Student: A glutamate on one of the target's helices meets several residues of this nanobody at once. What are the two proteins?

The target, a DUF6894 domain-containing protein from Ancylobacter: MPLYRFRLTGQDQETPVDLPDDDAAWAQVRALCGEILTDVNANLPSGADWQITATDHRGQDVGSIRIVASRRQRPLS

The starting nanobody: QVQLVESGGGLVQPGGSLRLSCAASGSDFSDRFYGWYRQAPGKQRELVAHISKLGMINYADSVKGRFTISRDNAKNTVYLQMNSLKPEDTAVYYCNENKKSGYFRDDPPDDEYSSWGQGTQVTVSS

Modelled complex:
């Protein structure tokens, strides 16, 4: 099975995963985004901006999803 | 009840290698986040490596390129392969399981979703 690599913005580490094709790698990008969004400690900072990217064994981009989060913060005064 | 049992610690010379294991029971292993943390005497417990349910990995900067975290869902076990060990790596190493969290945090989880092992001592000295 071809090797794909997954990277989250803000982390220098890539995670290698053997997957059958680009469609499977794209499905993994979506799954990882879902995992992050449902994390209870993902009190995403107001204005959070992160991205999951998949690359193939040649280093070519397969695809990415970028999440930009904003949430109203009430002033303390 | 979740139980985490670390093993594989010991005394090793600088440049050596050790492999830590964390055997987990009492939980749905494949649906959990795992991490290795360490605490040296007089210091705060710190993140070493973290692995998500879907296998996404994060390392502390001080161990990148030297340590490798992995998980084996068939054996309900998390591993930490530690290569090129340095005296600064001397610490008690703890396994952590968290039901719901592993992203965007460097601090040890101190919440109701965490379970901790008893720790295994790693000593790197010439």
């Amino acid at each position: 099975m071809p090797l794909y690599r997954f990277r989250l913005t803000g982390q220098d580490q890539e995670t290698p995963v053997d997957l059958p094709d680009d469609d499977a790698a794209w499905a993994q990008v979506r799954a990882l985004c879902g995992e992050i969004l449902t994390d209870v400690n993902a009190n995403l900072p107001s204005g959070a901006d992160w991205q999951i990217t998949a690359t193939d064994h040649r280093g070519q981009d397969v695809g990415s999803i970028r999440i930009v989060a904003s949430r109203r913060q009430r002033p303390l005064s | 009840q979740v139980q985490l049992v670390e093993s594989g610690g010991g005394l090793v010379q600088p440049g050596g290698s050790l492999r830590l294991s964390c055997a987990a029971s009492g939980s749905d292993f494949s649906d959990r986040f795992y991490g290795w943390y360490r605490q040296a005497p007089g210091k705060q417990r710190e993140l070493v490596a973290h692995i998500s349910k879907l296998g996404m990995i994060n390392y502390a900067d001080s161990v990148k390129g030297r340590f490798t975290i992995s998980r084996d869902n068939a054996k309900n076990t998390v591993y930490l392969q530690m290569n090129s060990l340095k005296p600064e790596d001397t610490a008690v190493y703890y396994c952590n399981e968290n039901k719901k969290s592993g992203y965007f945090r460097d601090d040890p989880p101190d919440d109701e979703y965490s379970s901790w092992g008893q720790g295994t001592q790693v000593t790197v000295s010439s």

Tutor: That is the target's Glu35, counting sequentially along each chain. Every structure and binding effect here comes from computation, not experiment. Each round makes one mutation in the nanobody and compares it with the incumbent, the best design so far.

Student: What happens with F33L, in CDR1?

Tutor: It is predicted to be deleterious. The binder's Phe33 lies against the target's Glu35, and with leucine the complex has no reliable predicted arrangement. A broad ring may cover the glutamate's carbon stalk better than a smaller, branched side chain.

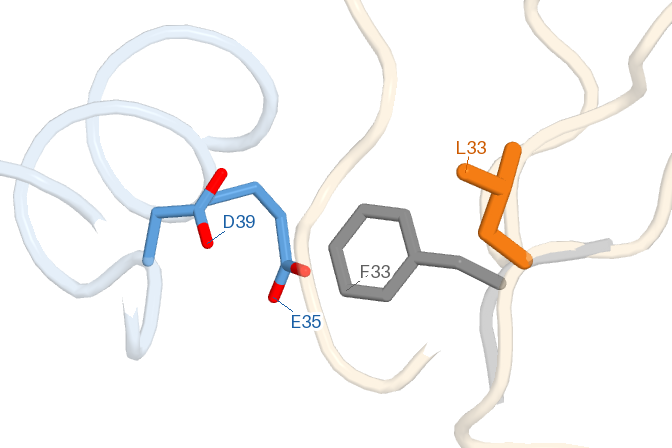
F33L near the target's Glu35 and Asp39, with the old side chain gray, the new one orange and target residues blue. Each close-up shows one of several predicted models, with close polar atoms joined by dashes; the text counts only contacts that most of the models share.

Student: And R105A, in CDR3?

Tutor: It is inferior by the score. Neither arginine nor alanine touches the target consistently. Elsewhere, the binder's Leu54 and Ser101 gain contacts with Gln28 and Asp39, while its Met56 loses Phe6 and its Tyr103 loses Leu8. The arginine may help indirectly, by shaping the loop.

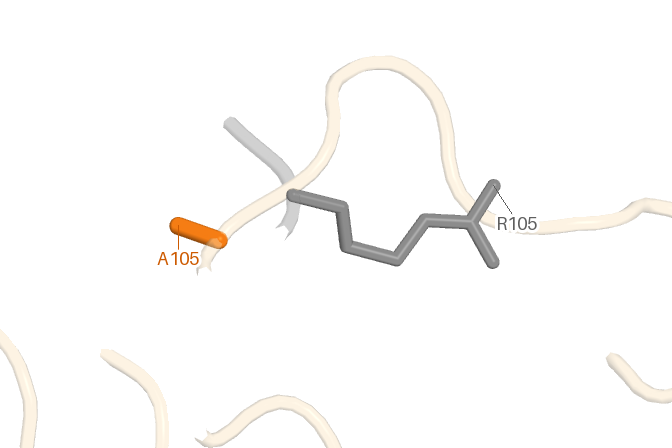
R105A, with the old binder overlaid on the new pose and no target residue near enough to draw.

Student: How does S101I fare in the same loop?

Tutor: The mutation is predicted to be deleterious. Ser101 hydrogen-bonds to the target's Asp39 and rests against Asn41, whereas the isoleucine variant cannot be placed with confidence. A bulky hydrocarbon with no hydroxyl probably suits this polar target loop poorly.

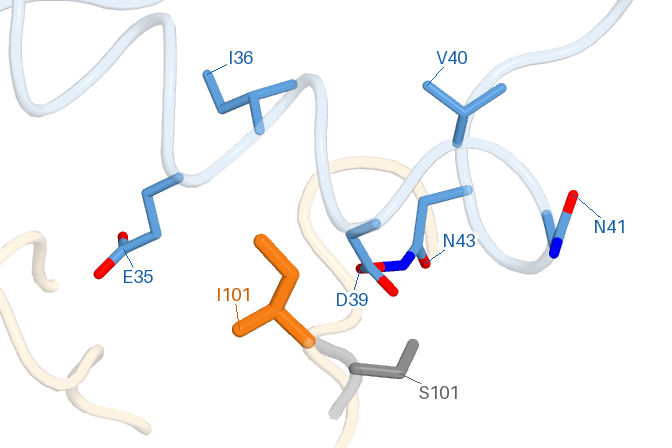
S101I with the target's Glu35, Ile36, Asp39, Val40, Asn41 and Asn43.

Student: What about L54I, in CDR2?

Tutor: By the score, it is inferior. Leu54 nestles against Ala31, Leu32 and Glu35 on the target's helix, and its backbone hydrogen-bonds to Glu35. Isoleucine leaves the docking uncertain. The two are isomers, so shape is the likely issue: isoleucine branches closer to the backbone.

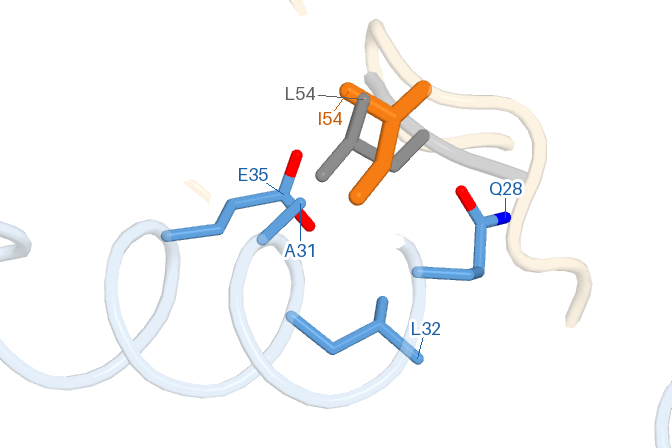
L54I beside the target's Gln28, Ala31, Leu32 and Glu35.

Student: What does I57T do, also in CDR2?

Tutor: It is predicted to be beneficial, and becomes the incumbent. Ile57 hydrogen-bonds through its backbone to Thr15, on a target strand. Threonine keeps that bond and adds one from its side chain. The likely advantage is a similar branched shape that now offers a hydroxyl to a polar neighbour.

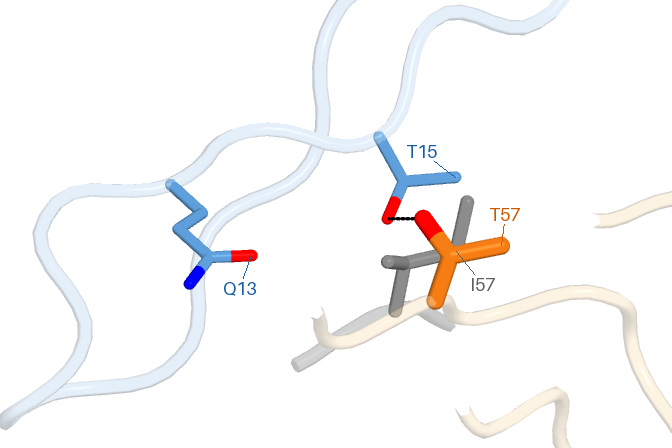
I57T with the target's Gln13 and Thr15.

Student: And G102F, in CDR3?

Tutor: This is superior by the score, so it is carried forward with I57T. Glycine's backbone hydrogen bond to the target's Asp39 disappears, and phenylalanine finds no lasting partner. The binder's Phe33 gains contact with Asp39, while its Lys100 loses Val40 and its Phe104 loses Ile36. These contacts do not explain the gain, though replacing a flexible glycine might steady the loop.

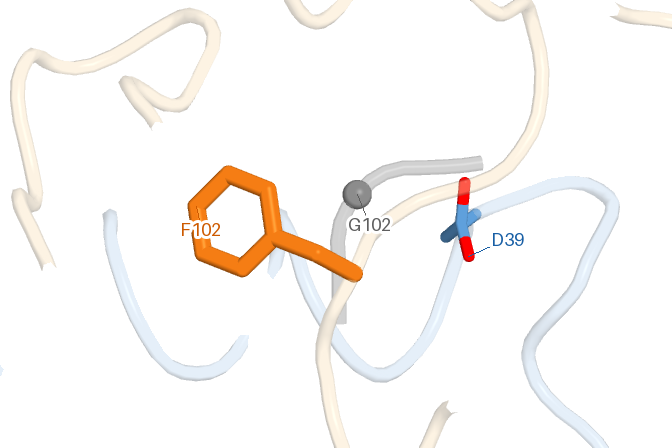
G102F and the target's Asp39.

Student: How about S101T?

Tutor: It is predicted to be strongly deleterious. In this incumbent, Ser101 touches the target's Asp39 and makes backbone hydrogen bonds with both Asp39 and Asn41. Threonine retains the Asp39 contacts but loses the Asn41 bond, and the binder's Phe33 parts from Asp39. Since threonine has a hydroxyl too, the trouble may be extra bulk, as with isoleucine.

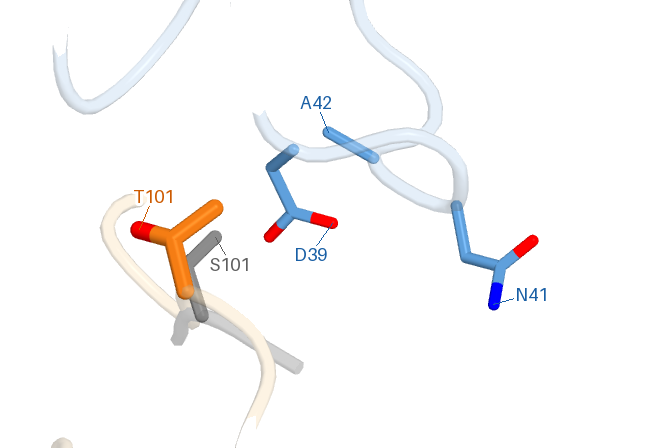
S101T with the target's Asp39, Asn41 and Ala42.

Student: What comes of Y103H, further along CDR3?

Tutor: The variant is far inferior by the score. Tyr103 lies against the target's Leu8, Glu35 and Ile36 and hydrogen-bonds to Glu35. Histidine keeps the bond and the Ile36 contact, but loses Leu8 and the packing against Glu35. The binder's Phe104 regains Ile36, and its Met56 loses Phe6. A hydrogen bond alone seems insufficient without the larger, more hydrophobic ring.

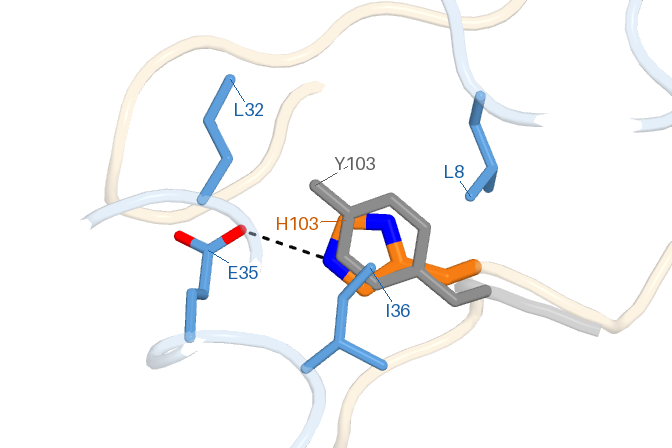
Y103H among the target's Leu8, Leu32, Glu35 and Ile36.

Student: Back in CDR2, what about N58F?

Tutor: It is predicted to be beneficial, and joins I57T and G102F in the incumbent. Asn58 hydrogen-bonds to the target's Gln13, whereas phenylalanine lies against both Gln11 and Gln13. The binder's Phe33 also loses contact with Asp39. Glutamines have flat amides and carbon stalks for a ring to cover, which may be worth more than an exposed hydrogen bond.

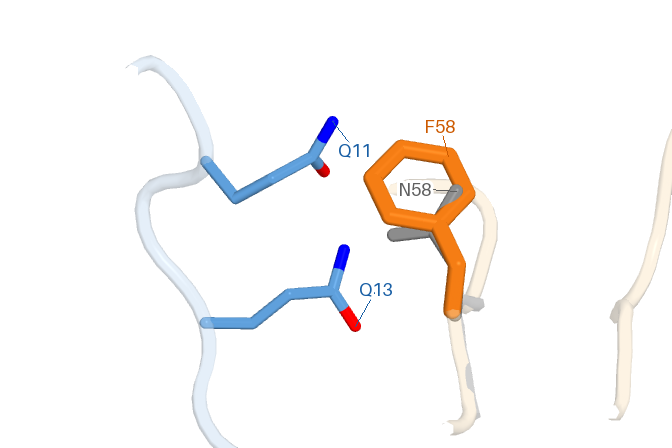
N58F beside the target's Gln11 and Gln13.

Student: And S52Q, in that loop?

Tutor: That mutation is inferior by the score. Ser52 hydrogen-bonds to the target's Glu35, but glutamine only grazes it, and the binder's Met56 loses contact with Arg7. Glutamine can donate hydrogen bonds, but is probably too long to do so from here.

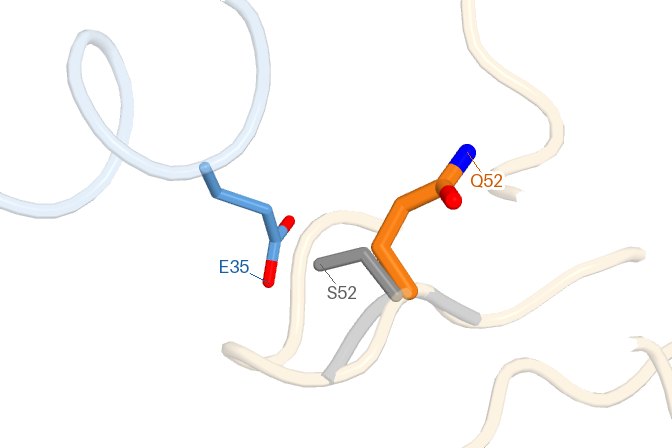
S52Q and the target's Glu35.

Student: What does K53N do next door?

Tutor: A strongly deleterious effect is predicted. Lysine and asparagine both make a backbone hydrogen bond to the target's Glu35, so the contacts leave this unexplained. Losing a positive charge near an acidic site could matter, although the lysine shows no salt bridge.

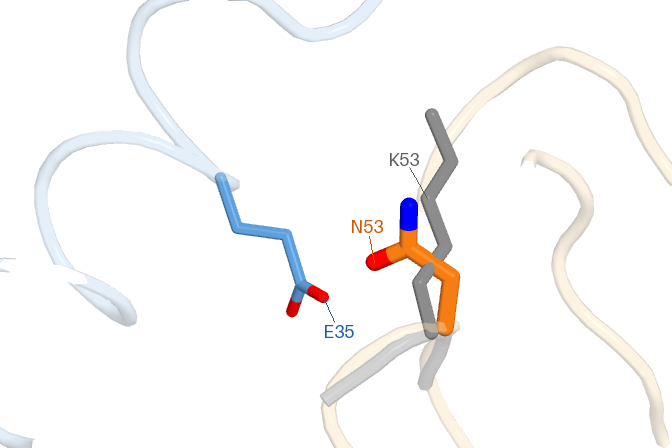
K53N and the target's Glu35.

Student: How does F104I, in CDR3, compare?

Tutor: It is far inferior by the score. Phe104 rests against Leu8 and Trp50, on the target's strands, while isoleucine holds no consistent contact. Being hydrophobic is apparently not enough, and the ring's reach and flat face probably matter.

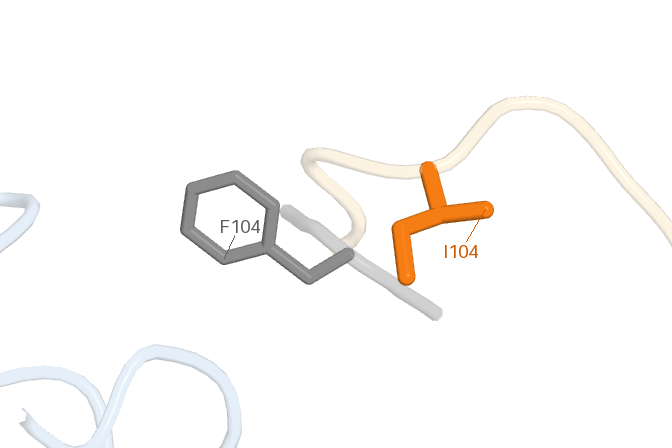
F104I, with the old binder superimposed on the new pose and no target residue within drawing range.

Student: What about L54Y?

Tutor: This is predicted to be strongly deleterious. Like leucine in this incumbent, tyrosine makes backbone hydrogen bonds to the target's Gln28 and Glu35 and touches Ala31 and Glu35, but it loses Leu32. The binder's Lys53 gains packing against Glu35 and its Phe58 against Leu8, while its Met56 loses Phe6. Together with the isoleucine result, this suggests that the helix surface fits leucine's particular shape.

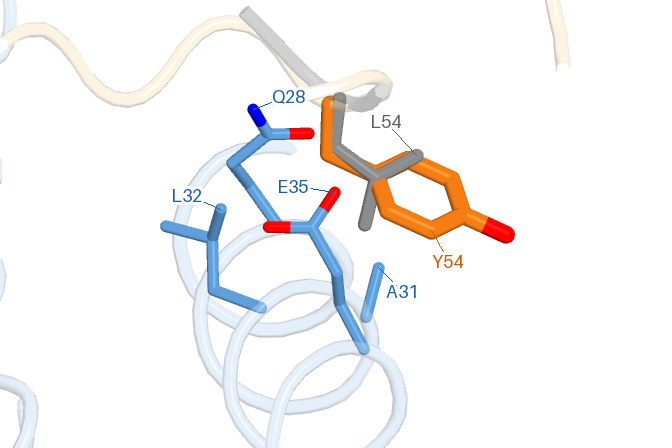
L54Y with the target's Gln28, Ala31, Leu32 and Glu35.

Student: And G55L, the neighbouring CDR2 position?

Tutor: By the score, it is inferior. Glycine and leucine each only brush the target's Thr15, so the contacts offer no explanation. Leucine may add hydrophobic surface with little to bury it against.

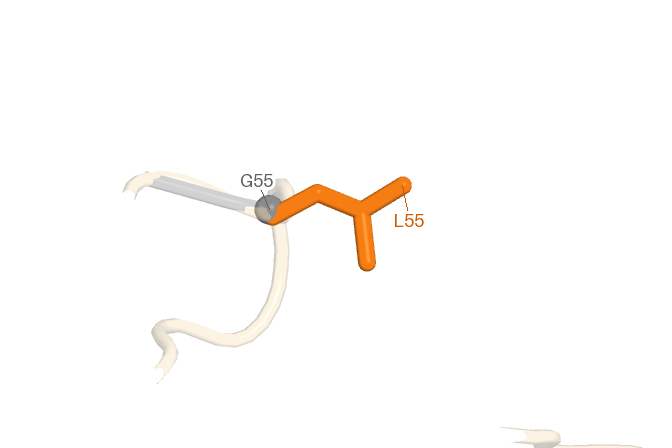
G55L, with no target residue close enough to show.

Student: What if the mutation is G55R?

Tutor: It is predicted to be neutral, and the incumbent keeps its glycine. Arginine likewise just skims the target's Thr15. Size alone is therefore unlikely to explain leucine's result; a charged side chain may simply be more comfortable in water.

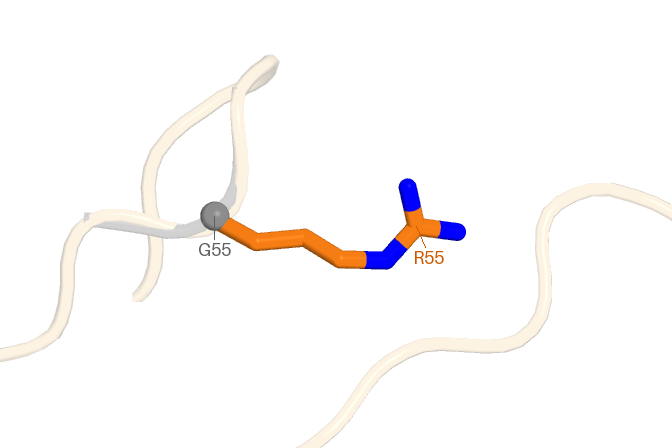
G55R, with no target residue near enough to appear.

Student: How does S101N turn out?

Tutor: It is inferior by the score. Ser101 now hydrogen-bonds to the target's Asp39 through both backbone and side chain. Asparagine does the same and also presses against Asp39, so no lost contact accounts for the result. Isoleucine, threonine and asparagine are all larger than serine, which suggests that space is limited.

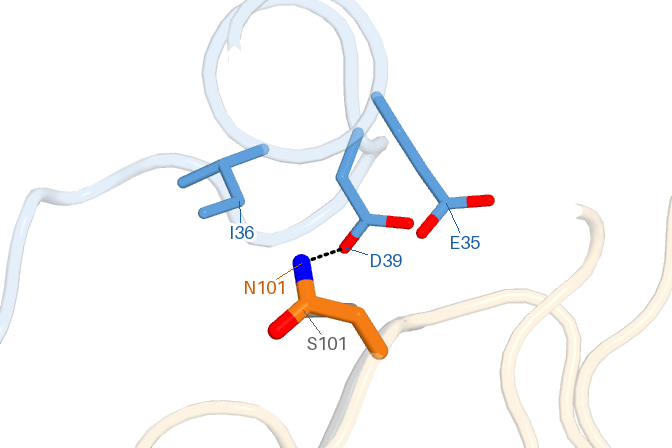
S101N with the target's Glu35, Ile36 and Asp39.

Student: And F104H?

Tutor: The mutation is predicted to be deleterious. Histidine loses phenylalanine's contacts with the target's Leu8 and Trp50 and settles on no other partner, though the binder's Tyr113 now touches Asn41. With isoleucine also inferior, this patch seems to need a ring that is both large and nonpolar.

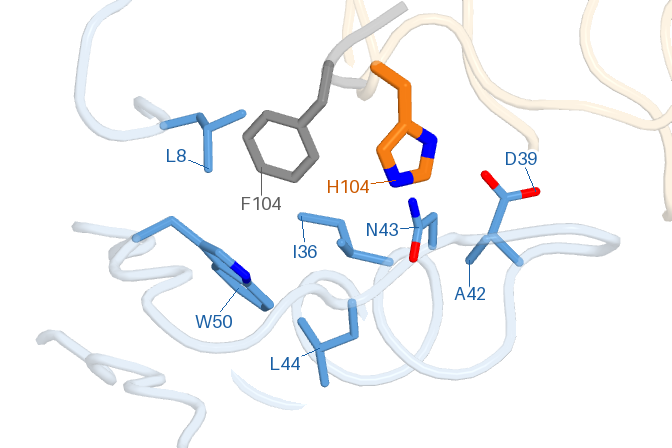
F104H with the target's Leu8, Ile36, Asp39, Ala42, Asn43, Leu44 and Trp50.

Student: Which design is best overall?

Tutor: The incumbent carrying I57T, G102F and N58F. It is far superior to the start by the score, and its interface is predicted with confidence.

Its sequence is: QVQLVESGGGLVQPGGSLRLSCAASGSDFSDRFYGWYRQAPGKQRELVAHISKLGMTFYADSVKGRFTISRDNAKNTVYLQMNSLKPEDTAVYYCNENKKSFYFRDDPPDDEYSSWGQGTQVTVSS

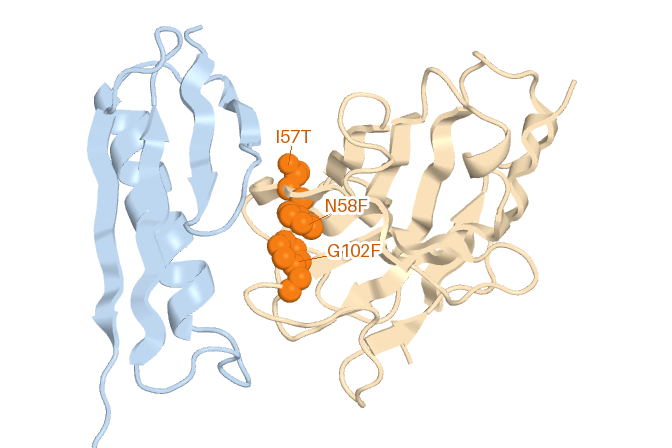
The final complex, with the target pale blue, the binder pale orange and the side chains that differ from the start as orange spheres.

Student: So what does this target want from a binder?

Tutor: The predictions favor surrounding the target's Glu35 with the ring of Phe33, the short hydroxyl side chain of Ser52, the backbones of Lys53 and Leu54, and a hydrogen bond from Tyr103. They favor hydrophobic side chains of the proper shape alongside: Leu54 against the helix, Tyr103 over Leu8 and Ile36, and Phe104 against Leu8 and Trp50. The binder's Met56 also covers Phe6, Arg7, Leu8 and Leu32, although no round tests it.

At the polar edges, they favor a small serine at binder position 101 for Asp39, a threonine at 57 for Thr15, and an aromatic ring at 58 across Gln11 and Gln13. Lysine at 53, phenylalanine at 102 and arginine at 105 are also preferred, for reasons the contacts leave unclear.

What they disfavor is shrinking the rings at 33, 103 and 104, enlarging the serines at 52 and 101, reshaping Leu54, or placing leucine at 55. Even a swap that looks conservative, such as serine to threonine at 101, can carry a large predicted cost.